# A minibinder against a barstar-domain protein

The starting design is a 70-residue minibinder that lays its third strand alongside a strand of the target, a barstar (barnase inhibitor) domain-containing protein from Planctomycetota.

Target: MLIRIDARRLTDAAGLHATLSEVLGFPAGYGKNLDALVDCLTHLDDPKAGMTKVHVLPGQVALLVIDHLTGKSAKEAAQVTALLDAVAFVNWRRLEKGQPPVLAVAYDHG

Starting binder: MSVSFEEVAELILEELKKNGSANKNVIVDKLEDGDELLIEVVSDYDVSIIAKLKDGSEIEFKLTGFKKIQ

Folding the sequences together gives this model.
């Protein structure tokens, strides 16, 4: 499963959370902070949690494809780093519980 | 016919699904002449894969929480 993320929207935390909320279908009342993001992403394989509209099957990985990266903005870099950190944290927590990883990130450099 | 970004991505995801890790030799065998695959193992569970396709496109995968490439 490939989900494209437009780096042109990753200018600040609001842009990061709006983008991910749109592409993954986060619920009304989404907290728009890194803890809320981690909680939603942790449950990608659990439709009953109601944390996302996009789901993965057991053993499936959602690939977040970041495109339009410039590599020239500290603001862009900060938000990409925040996303990578959230993904790593989700997969790490799952690994600690003996669960398979659920997320990967790719950059489409064109 | 060249391999597309989506085809390389699905190849890597399918390998990860099978084993919780990707097999370098299986990935390389399915690429075409002129495609390049560079793998950097950062730790037991943190791998970067760069695919440089012959059409000039470049894909960089960041795999965290996956076992090392075999």
């Amino acid at each position: 499963m490939l989900i494209r993320i437009d780096a042109r929207r990753l200018t600040d935390a609001a842009g990061l959370h709006a983008t991910l909320s749109e592409v993954l279908g986060f619920p009304a009342g989404y907290g728009k902070n890194l803890d809320a993001l981690v909680d939603c992403l942790t449950h990608l394989d659990d439709p009953k949690a109601g944390m996302t509209k996009v789901h993965v099957l057991p053993g499936q990985v959602a690939l977040l494809v970041i495109d339009h990266l410039t590599g020239k903005s500290a603001k862009e870099a900060a938000q990409v780093t925040a996303l990578l950190d959230a993904v790593a944290f989700v997969n790490w927590r799952r690994l600690e519980k003996g669960q398979p990883p659920v997320l990967a990130v790719a950059y489409d450099h064109g | 016919m060249s391999v597309s970004f989506e085809e390389v991505a699905e190849l890597i995801l399918e390998e990860l699904k099978k084993n919780g890790s990707a097999n370098k030799n299986v990935i390389v065998d399915k690429l075409e002449d002129g495609d390049e695959l560079l793998i950097e193992v950062v730790s037991d569970y943190d791998v970067s894969i760069i695919a440089k396709l012959k059409d000039g496109s470049e894909i960089e995968f960041k795999l965290t929480g996956f076992k090392k490439i075999q």

Binder residues 58, 60 and 62 make backbone hydrogen bonds with target His109, Tyr107 and Val105. The binder's first helix covers target Leu2, Val61, Leu63 and Val65. All structures and outcomes here are computed, not measured. Each round mutates the current lead, and residues belong to the binder unless marked as the target's.

## Round 1: glutamate 60 to asparagine, threonine 64 to leucine

Glu60 contacts target Tyr107 and His109; Thr64 meets target Ala88 and Asn91. The predicted effect is negative. No reliable pose emerges, perhaps because both replacements suit a strand less well.

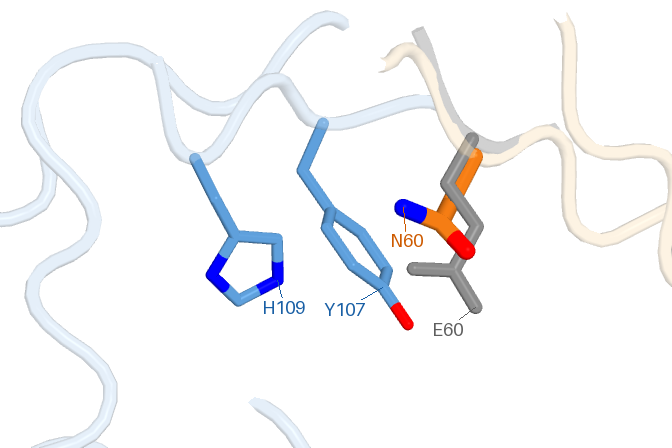
Glutamate 60 (gray) to asparagine (orange), with target Tyr107 and His109 (blue). Throughout, dashed lines are the polar contacts of just the one model drawn; the discussion ignores those that don't recur across predictions.

## Round 2: lysine 62 to glutamine, phenylalanine 66 to methionine

Lys62 lies against target Leu84, Val105 and Tyr107, and loop residue Phe66 against target Val61, Pro101, Leu103 and Ala104. The pair is predicted to be strongly deleterious. Placement becomes uncertain; flexible methionine may substitute poorly for the ring.

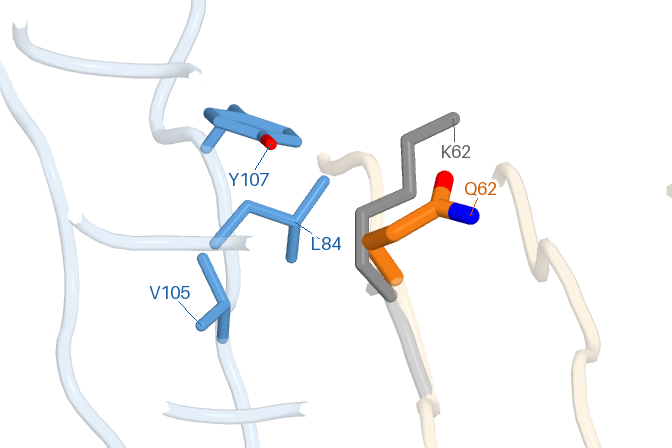
Lysine 62 to glutamine, with target Leu84, Val105 and Tyr107.

## Round 3: serine 57 to arginine, isoleucine 59 to phenylalanine, lysine 62 to valine

Along the pairing strand, Ser57 grazes target Gly110, Ile59 grazes target Ala106 and Tyr107, and Lys62 reaches target Leu84. The predicted effect is strongly positive, making this the current lead. Arg57 rests on target Gly110, Phe59 stays peripheral, and Val62 retains the backbone pairing and contact with target Tyr107. Branched valine plausibly suits this nonpolar strand site, though its contribution is not isolated.

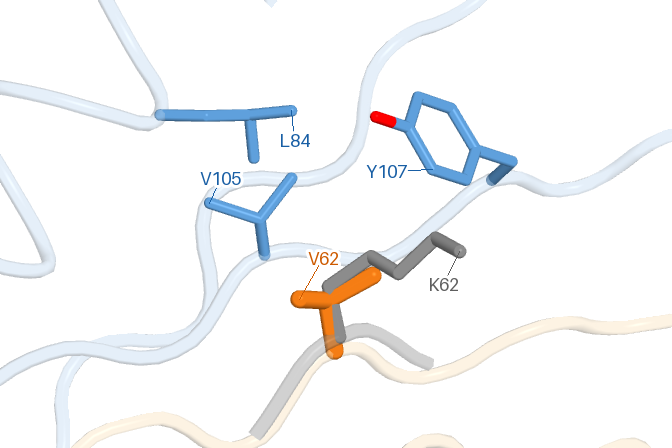
Lysine 62 to valine, with target Leu84, Val105 and Tyr107.

## Round 4: phenylalanine 59 to asparagine, phenylalanine 61 to valine

Phe59 skims target Tyr107 and Asp108, while Phe61 covers target Leu63 and Ala106. This is predicted to be strongly deleterious. Docking is unresolved, probably because removing both rings hollows out the packing.

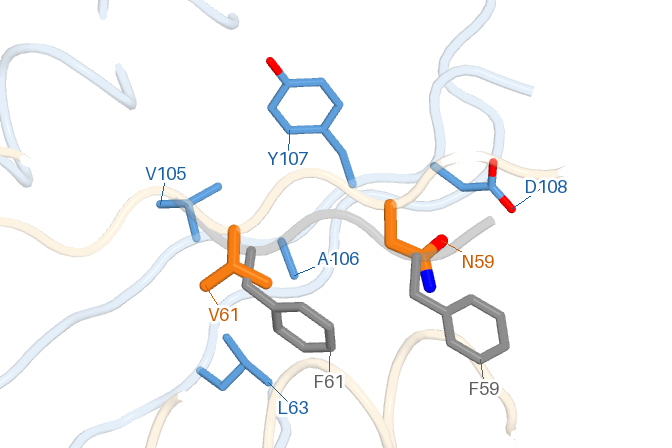
Phenylalanine 61 to valine and phenylalanine 59 to asparagine, with target Leu63, Ala106 and Tyr107.

## Round 5: glutamate 6 to aspartate, phenylalanine 66 to lysine

From the helix, Glu6 forms a salt bridge with target Arg4; Phe66 occupies its nonpolar patch. The predicted effect is sharply negative, with no dependable pose. Aspartate may fall short, and lysine would bring charge among hydrophobic groups.

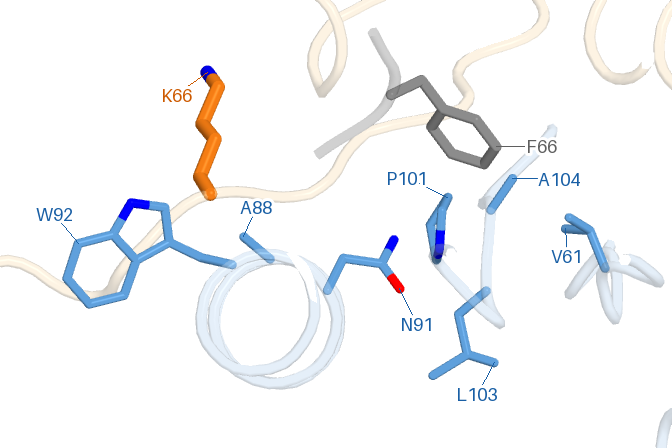
Phenylalanine 66 to lysine, overlaid on the earlier pose, with target Val61, Pro101 and Leu103.

## Round 6: glutamate 10 to aspartate, lysine 17 to arginine, lysine 68 to leucine

Helix residues Glu10 and Lys17 brush target Leu2 and Gly59 respectively; loop residue Lys68 has no lasting partner. The set is predicted to be beneficial and is carried forward. Arg17 also brushes target Gln60, while Tyr45 leaves target Leu95 and Phe66 leaves target Ala104. These contacts do not explain the gain.

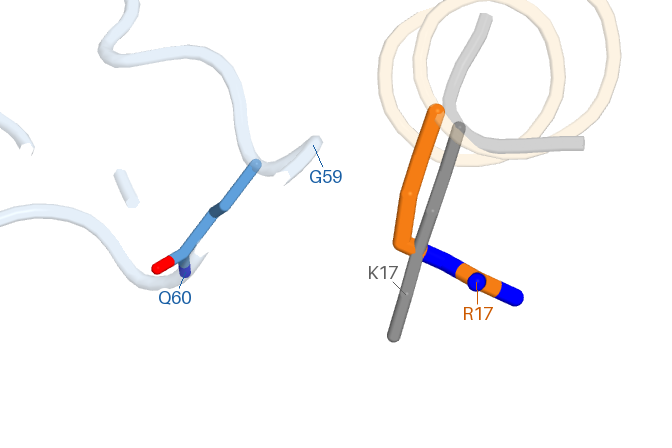
Lysine 17 to arginine, with target Gly59 and Gln60.

## Round 7: phenylalanine 5 to isoleucine, phenylalanine 61 to glutamate, phenylalanine 66 to isoleucine

Phe5, on the helix, sits against target Leu2, Val65, Ala106 and Asp108; the other rings cover target Leu63 and Pro101. The predicted effect is strongly negative. The complex is poorly defined, likely from lost aromatic bulk and a buried charge.

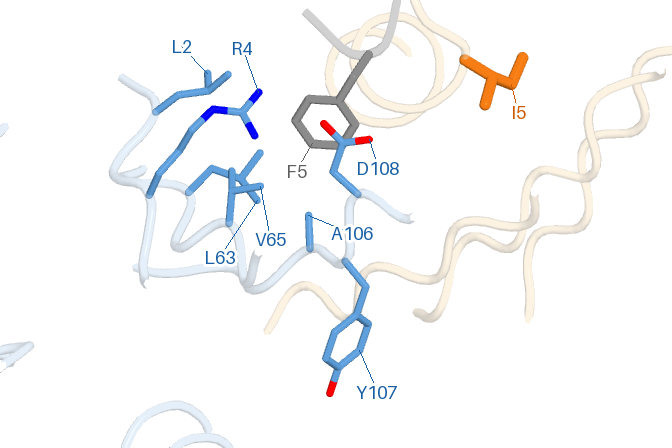
Phenylalanine 5 to isoleucine, overlaid on the earlier pose, with target Leu2, Val65 and Asp108.

## Round 8: glutamate 6 to arginine, alanine 9 to serine, valine 62 to leucine

Glu6 pairs with target Arg4, Ala9 touches target Leu2, and Val62 meets target Val105 and Tyr107. The combination is predicted to be highly deleterious. No convincing pose remains, and repulsion between the arginines could contribute.

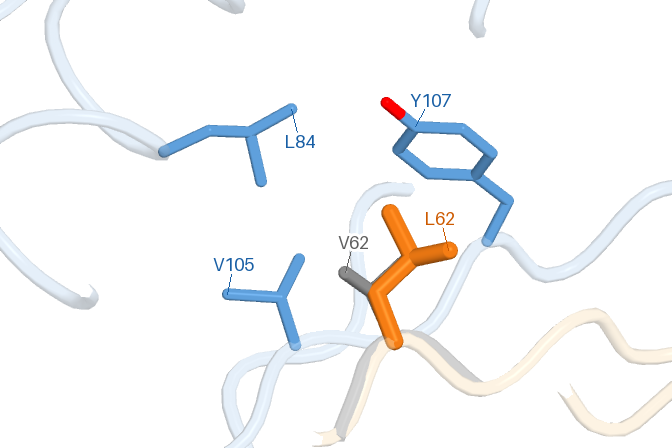
Valine 62 to leucine, with target Leu84, Val105 and Tyr107.

## Round 9: arginine 17 to lysine, glutamate 58 to phenylalanine

Arg17 skims target Gly59 and Gln60; Glu58 pairs with target His109. Here the predicted effect is negative. Phe58 preserves that pairing, but Phe5 loses target Leu2, possibly reflecting a shifted helix.

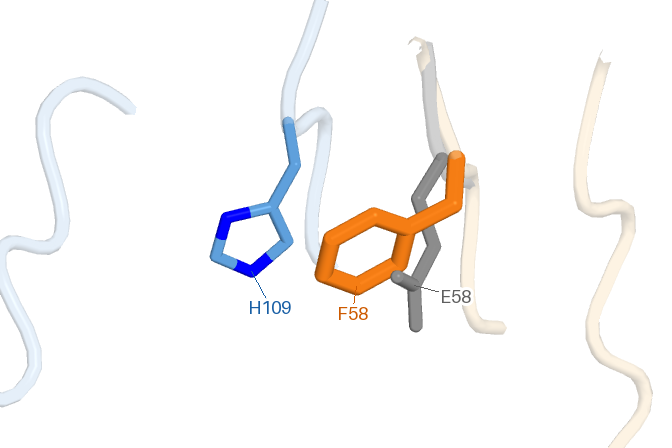
Glutamate 58 to phenylalanine, with target His109.

## Round 10: glutamate 6 to lysine, arginine 57 to leucine, glutamate 58 to leucine

The original residues meet target Arg4, Gly110 and His109, respectively. The mutations are predicted to be strongly deleterious. Leu58 stays paired, but the salt bridge disappears and Leu57 and Val62 pack loosely. Charge reversal is a plausible cause.

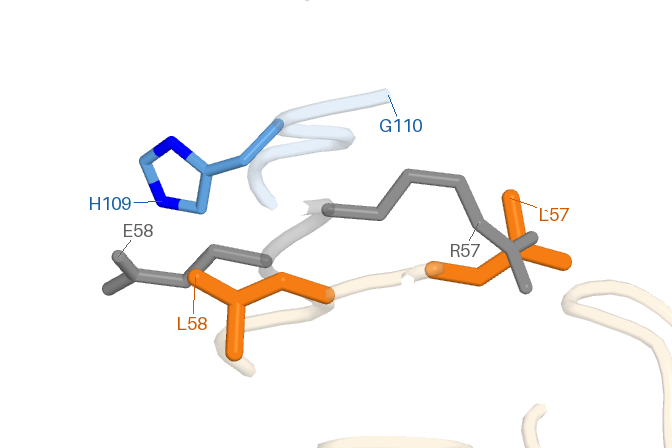
Glutamate 58 to leucine and arginine 57 to leucine, with target His109 and Gly110.

## Round 11: phenylalanine 5 to tyrosine, glutamate 60 to threonine, phenylalanine 66 to tyrosine

Both rings occupy largely nonpolar sites, and Glu60 lies on target Tyr107. A large negative effect is predicted. Thr60 hydrogen-bonds to target His109 and Tyr66 to the target's Leu103 backbone, but Tyr5 retains only target Val65. Its hydroxyl may be hard to accommodate.

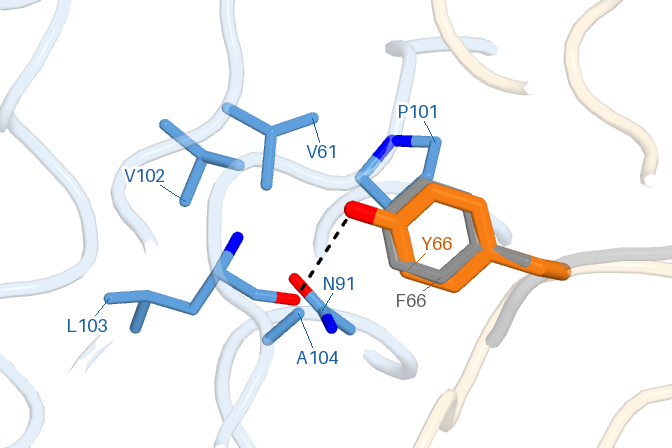
Phenylalanine 66 to tyrosine, with target Val61, Pro101 and Leu103.

## Round 12: arginine 17 to lysine, isoleucine 39 to tyrosine

Arg17 skims the target's Gly59 loop; Ile39, in the first strand, makes no persistent target contact. The pair is predicted to be beneficial and becomes the current lead. Lys17 grazes target Gly59 and Tyr39 gains no partner, leaving the improvement unexplained. Since round 9 shares the lysine, the accompanying mutations probably account for the difference.

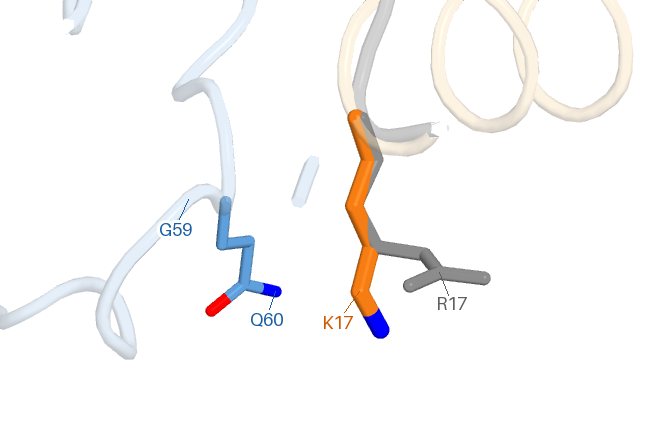
Arginine 17 to lysine, with target Gly59 and Gln60.

## Round 13: valine 62 to asparagine, threonine 64 to methionine, glycine 65 to isoleucine

Val62 contacts target Val105 and Tyr107, Thr64 meets target Ala88, and Gly65 grazes target Leu95 and Pro101. The predicted effect is strongly negative. Met64 and Ile65 spread over the target's helix, while Asn62 keeps only its backbone pairing. Losing valine's packing or glycine's flexibility may outweigh the added surface.

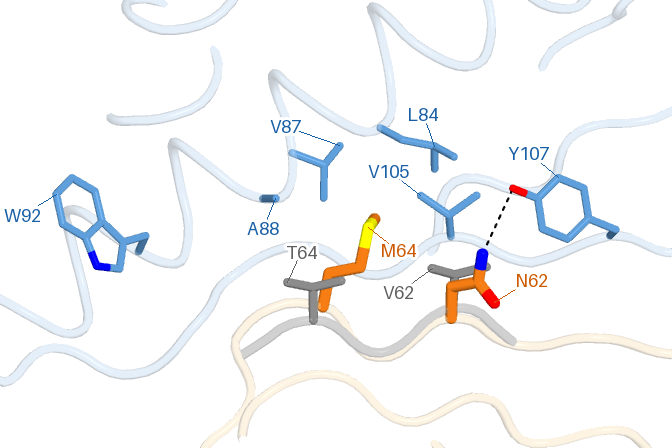
Threonine 64 to methionine and valine 62 to asparagine, with target Ala88, Val105 and Tyr107.

## Round 14: leucine 16 to valine, glutamate 60 to aspartate, phenylalanine 61 to leucine

Leu16 reaches target Val61 from the helix, Glu60 meets target Tyr107, and Phe61 covers target Leu63 and Ala106. Shrinking all three is predicted to be very deleterious. Asp60 stays paired, but Val16 disengages and Leu61 misses target Ala106, suggesting underfilled packing.

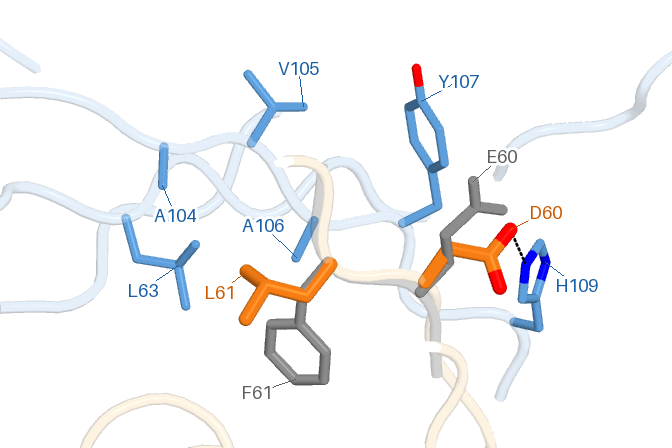
Glutamate 60 to aspartate and phenylalanine 61 to leucine, with target Leu63, Ala106 and Tyr107.

## Round 15: glutamate 6 to lysine, lysine 17 to glutamate, phenylalanine 59 to isoleucine

Glu6 bridges to target Arg4, while Lys17 and Phe59 touch the target only lightly. The predicted effect is steeply negative. Glu17 gains a hydrogen bond to the target's Val61 backbone and Ile59 remains marginal, but Lys6 disengages. The lost salt bridge may dominate.

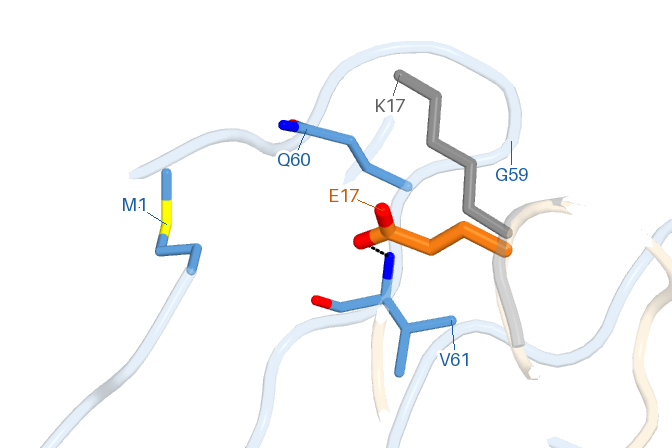
Lysine 17 to glutamate, with target Gly59, Gln60 and Val61.

## Round 16: phenylalanine 5 to isoleucine, tyrosine 45 to phenylalanine, glutamate 58 to glutamine

Phe5 fills its site beside target Leu2, loop residue Tyr45 lacks a stable partner, and Glu58 pairs with target His109. This is predicted to be strongly deleterious. Phe45 reaches target Leu95 and Gln58 stays paired, but Ile5 loses target Leu2 and Ala106, and the salt bridge breaks. The Phe5 ring may seat the whole helix.

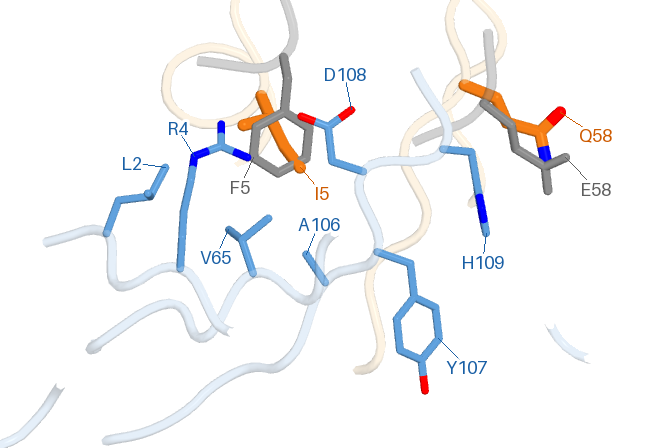
Phenylalanine 5 to isoleucine and glutamate 58 to glutamine, with target Leu2, Val65 and His109.

## Round 17: glutamate 6 to alanine, lysine 17 to leucine, glutamate 60 to glutamine

Glu6 engages target Arg4, Lys17 brushes target Gly59, and Glu60 pairs with target Tyr107. The predicted effect is large and negative. Gln60 keeps its pairing and Leu17 loses contact, while Ala6 cannot form the salt bridge, a likely cost.

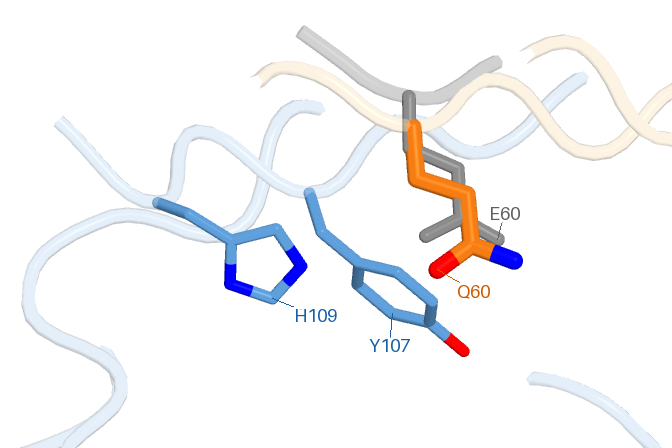
Glutamate 60 to glutamine, with target Tyr107 and His109.

## Round 18: glutamate 6 to lysine, phenylalanine 61 to glycine

Glu6 holds target Arg4, and Phe61 covers target Leu63 and Ala106. The pair is predicted to be severely deleterious. The binder has no well-defined placement, plausibly because charge repulsion compounds a cavity.

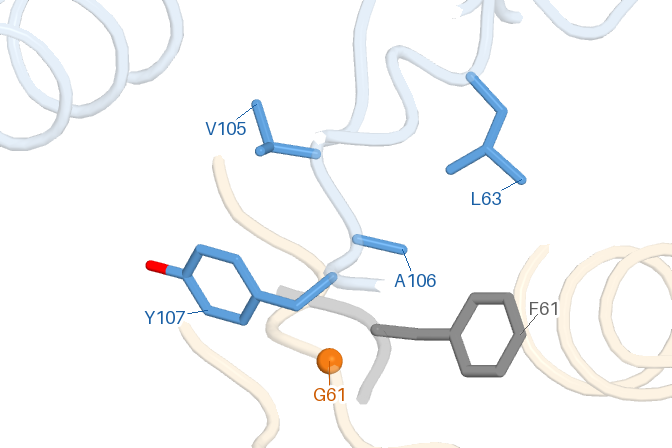
Phenylalanine 61 to glycine, with target Leu63 and Ala106.

## Round 19: glutamate 6 to tryptophan, alanine 9 to tryptophan

Glu6 faces target Arg4, and Ala9 sits against target Leu2. The predicted effect is strongly negative. Trp6 meets target Leu2 and Trp9 covers target Val61, Leu63 and Ala104, but the salt bridge goes and Leu13 and Leu16 lose contacts. The bulky rings may pry the helix away.

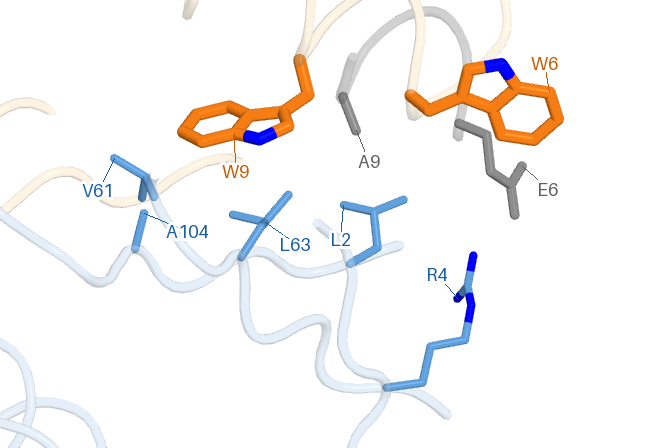
Alanine 9 to tryptophan and glutamate 6 to tryptophan, with target Leu2, Arg4 and Leu63.

## The final design and what the target wants

The best design comes from round 12 and is predicted to be far better than the start, with a confidently modelled interface. It carries Asp10, Tyr39, Arg57, Phe59, Val62 and Leu68.

Final binder: MSVSFEEVADLILEELKKNGSANKNVIVDKLEDGDELLYEVVSDYDVSIIAKLKDGREFEFVLTGFKLIQ

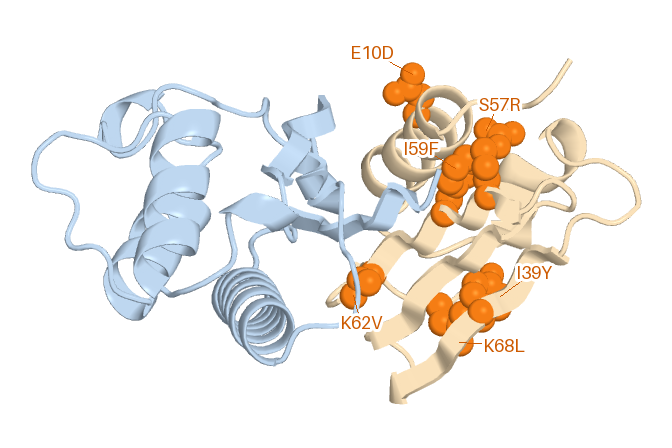
The final complex, with the target pale blue, the binder pale orange and side chains that differ from the start as orange spheres.

Because mutations always come in groups, preferences at single positions are inferences. The predictions favor a strand paired through positions 58, 60 and 62, with valine at 62 against target Val105 and Tyr107. They favor phenylalanines at 5, 61 and 66 on the target's nonpolar surface, and glutamate at 6 opposite target Arg4. A small residue at 9 appears to let Leu13 and Leu16 reach target Val61, while Thr64 meets the target's helix.

The predictions disfavor shrinking those three rings or making them polar, removing or reversing the charge at 6, and adding bulk at 9, 64 or 65. Extra contacts do not appear to compensate for disturbing this core.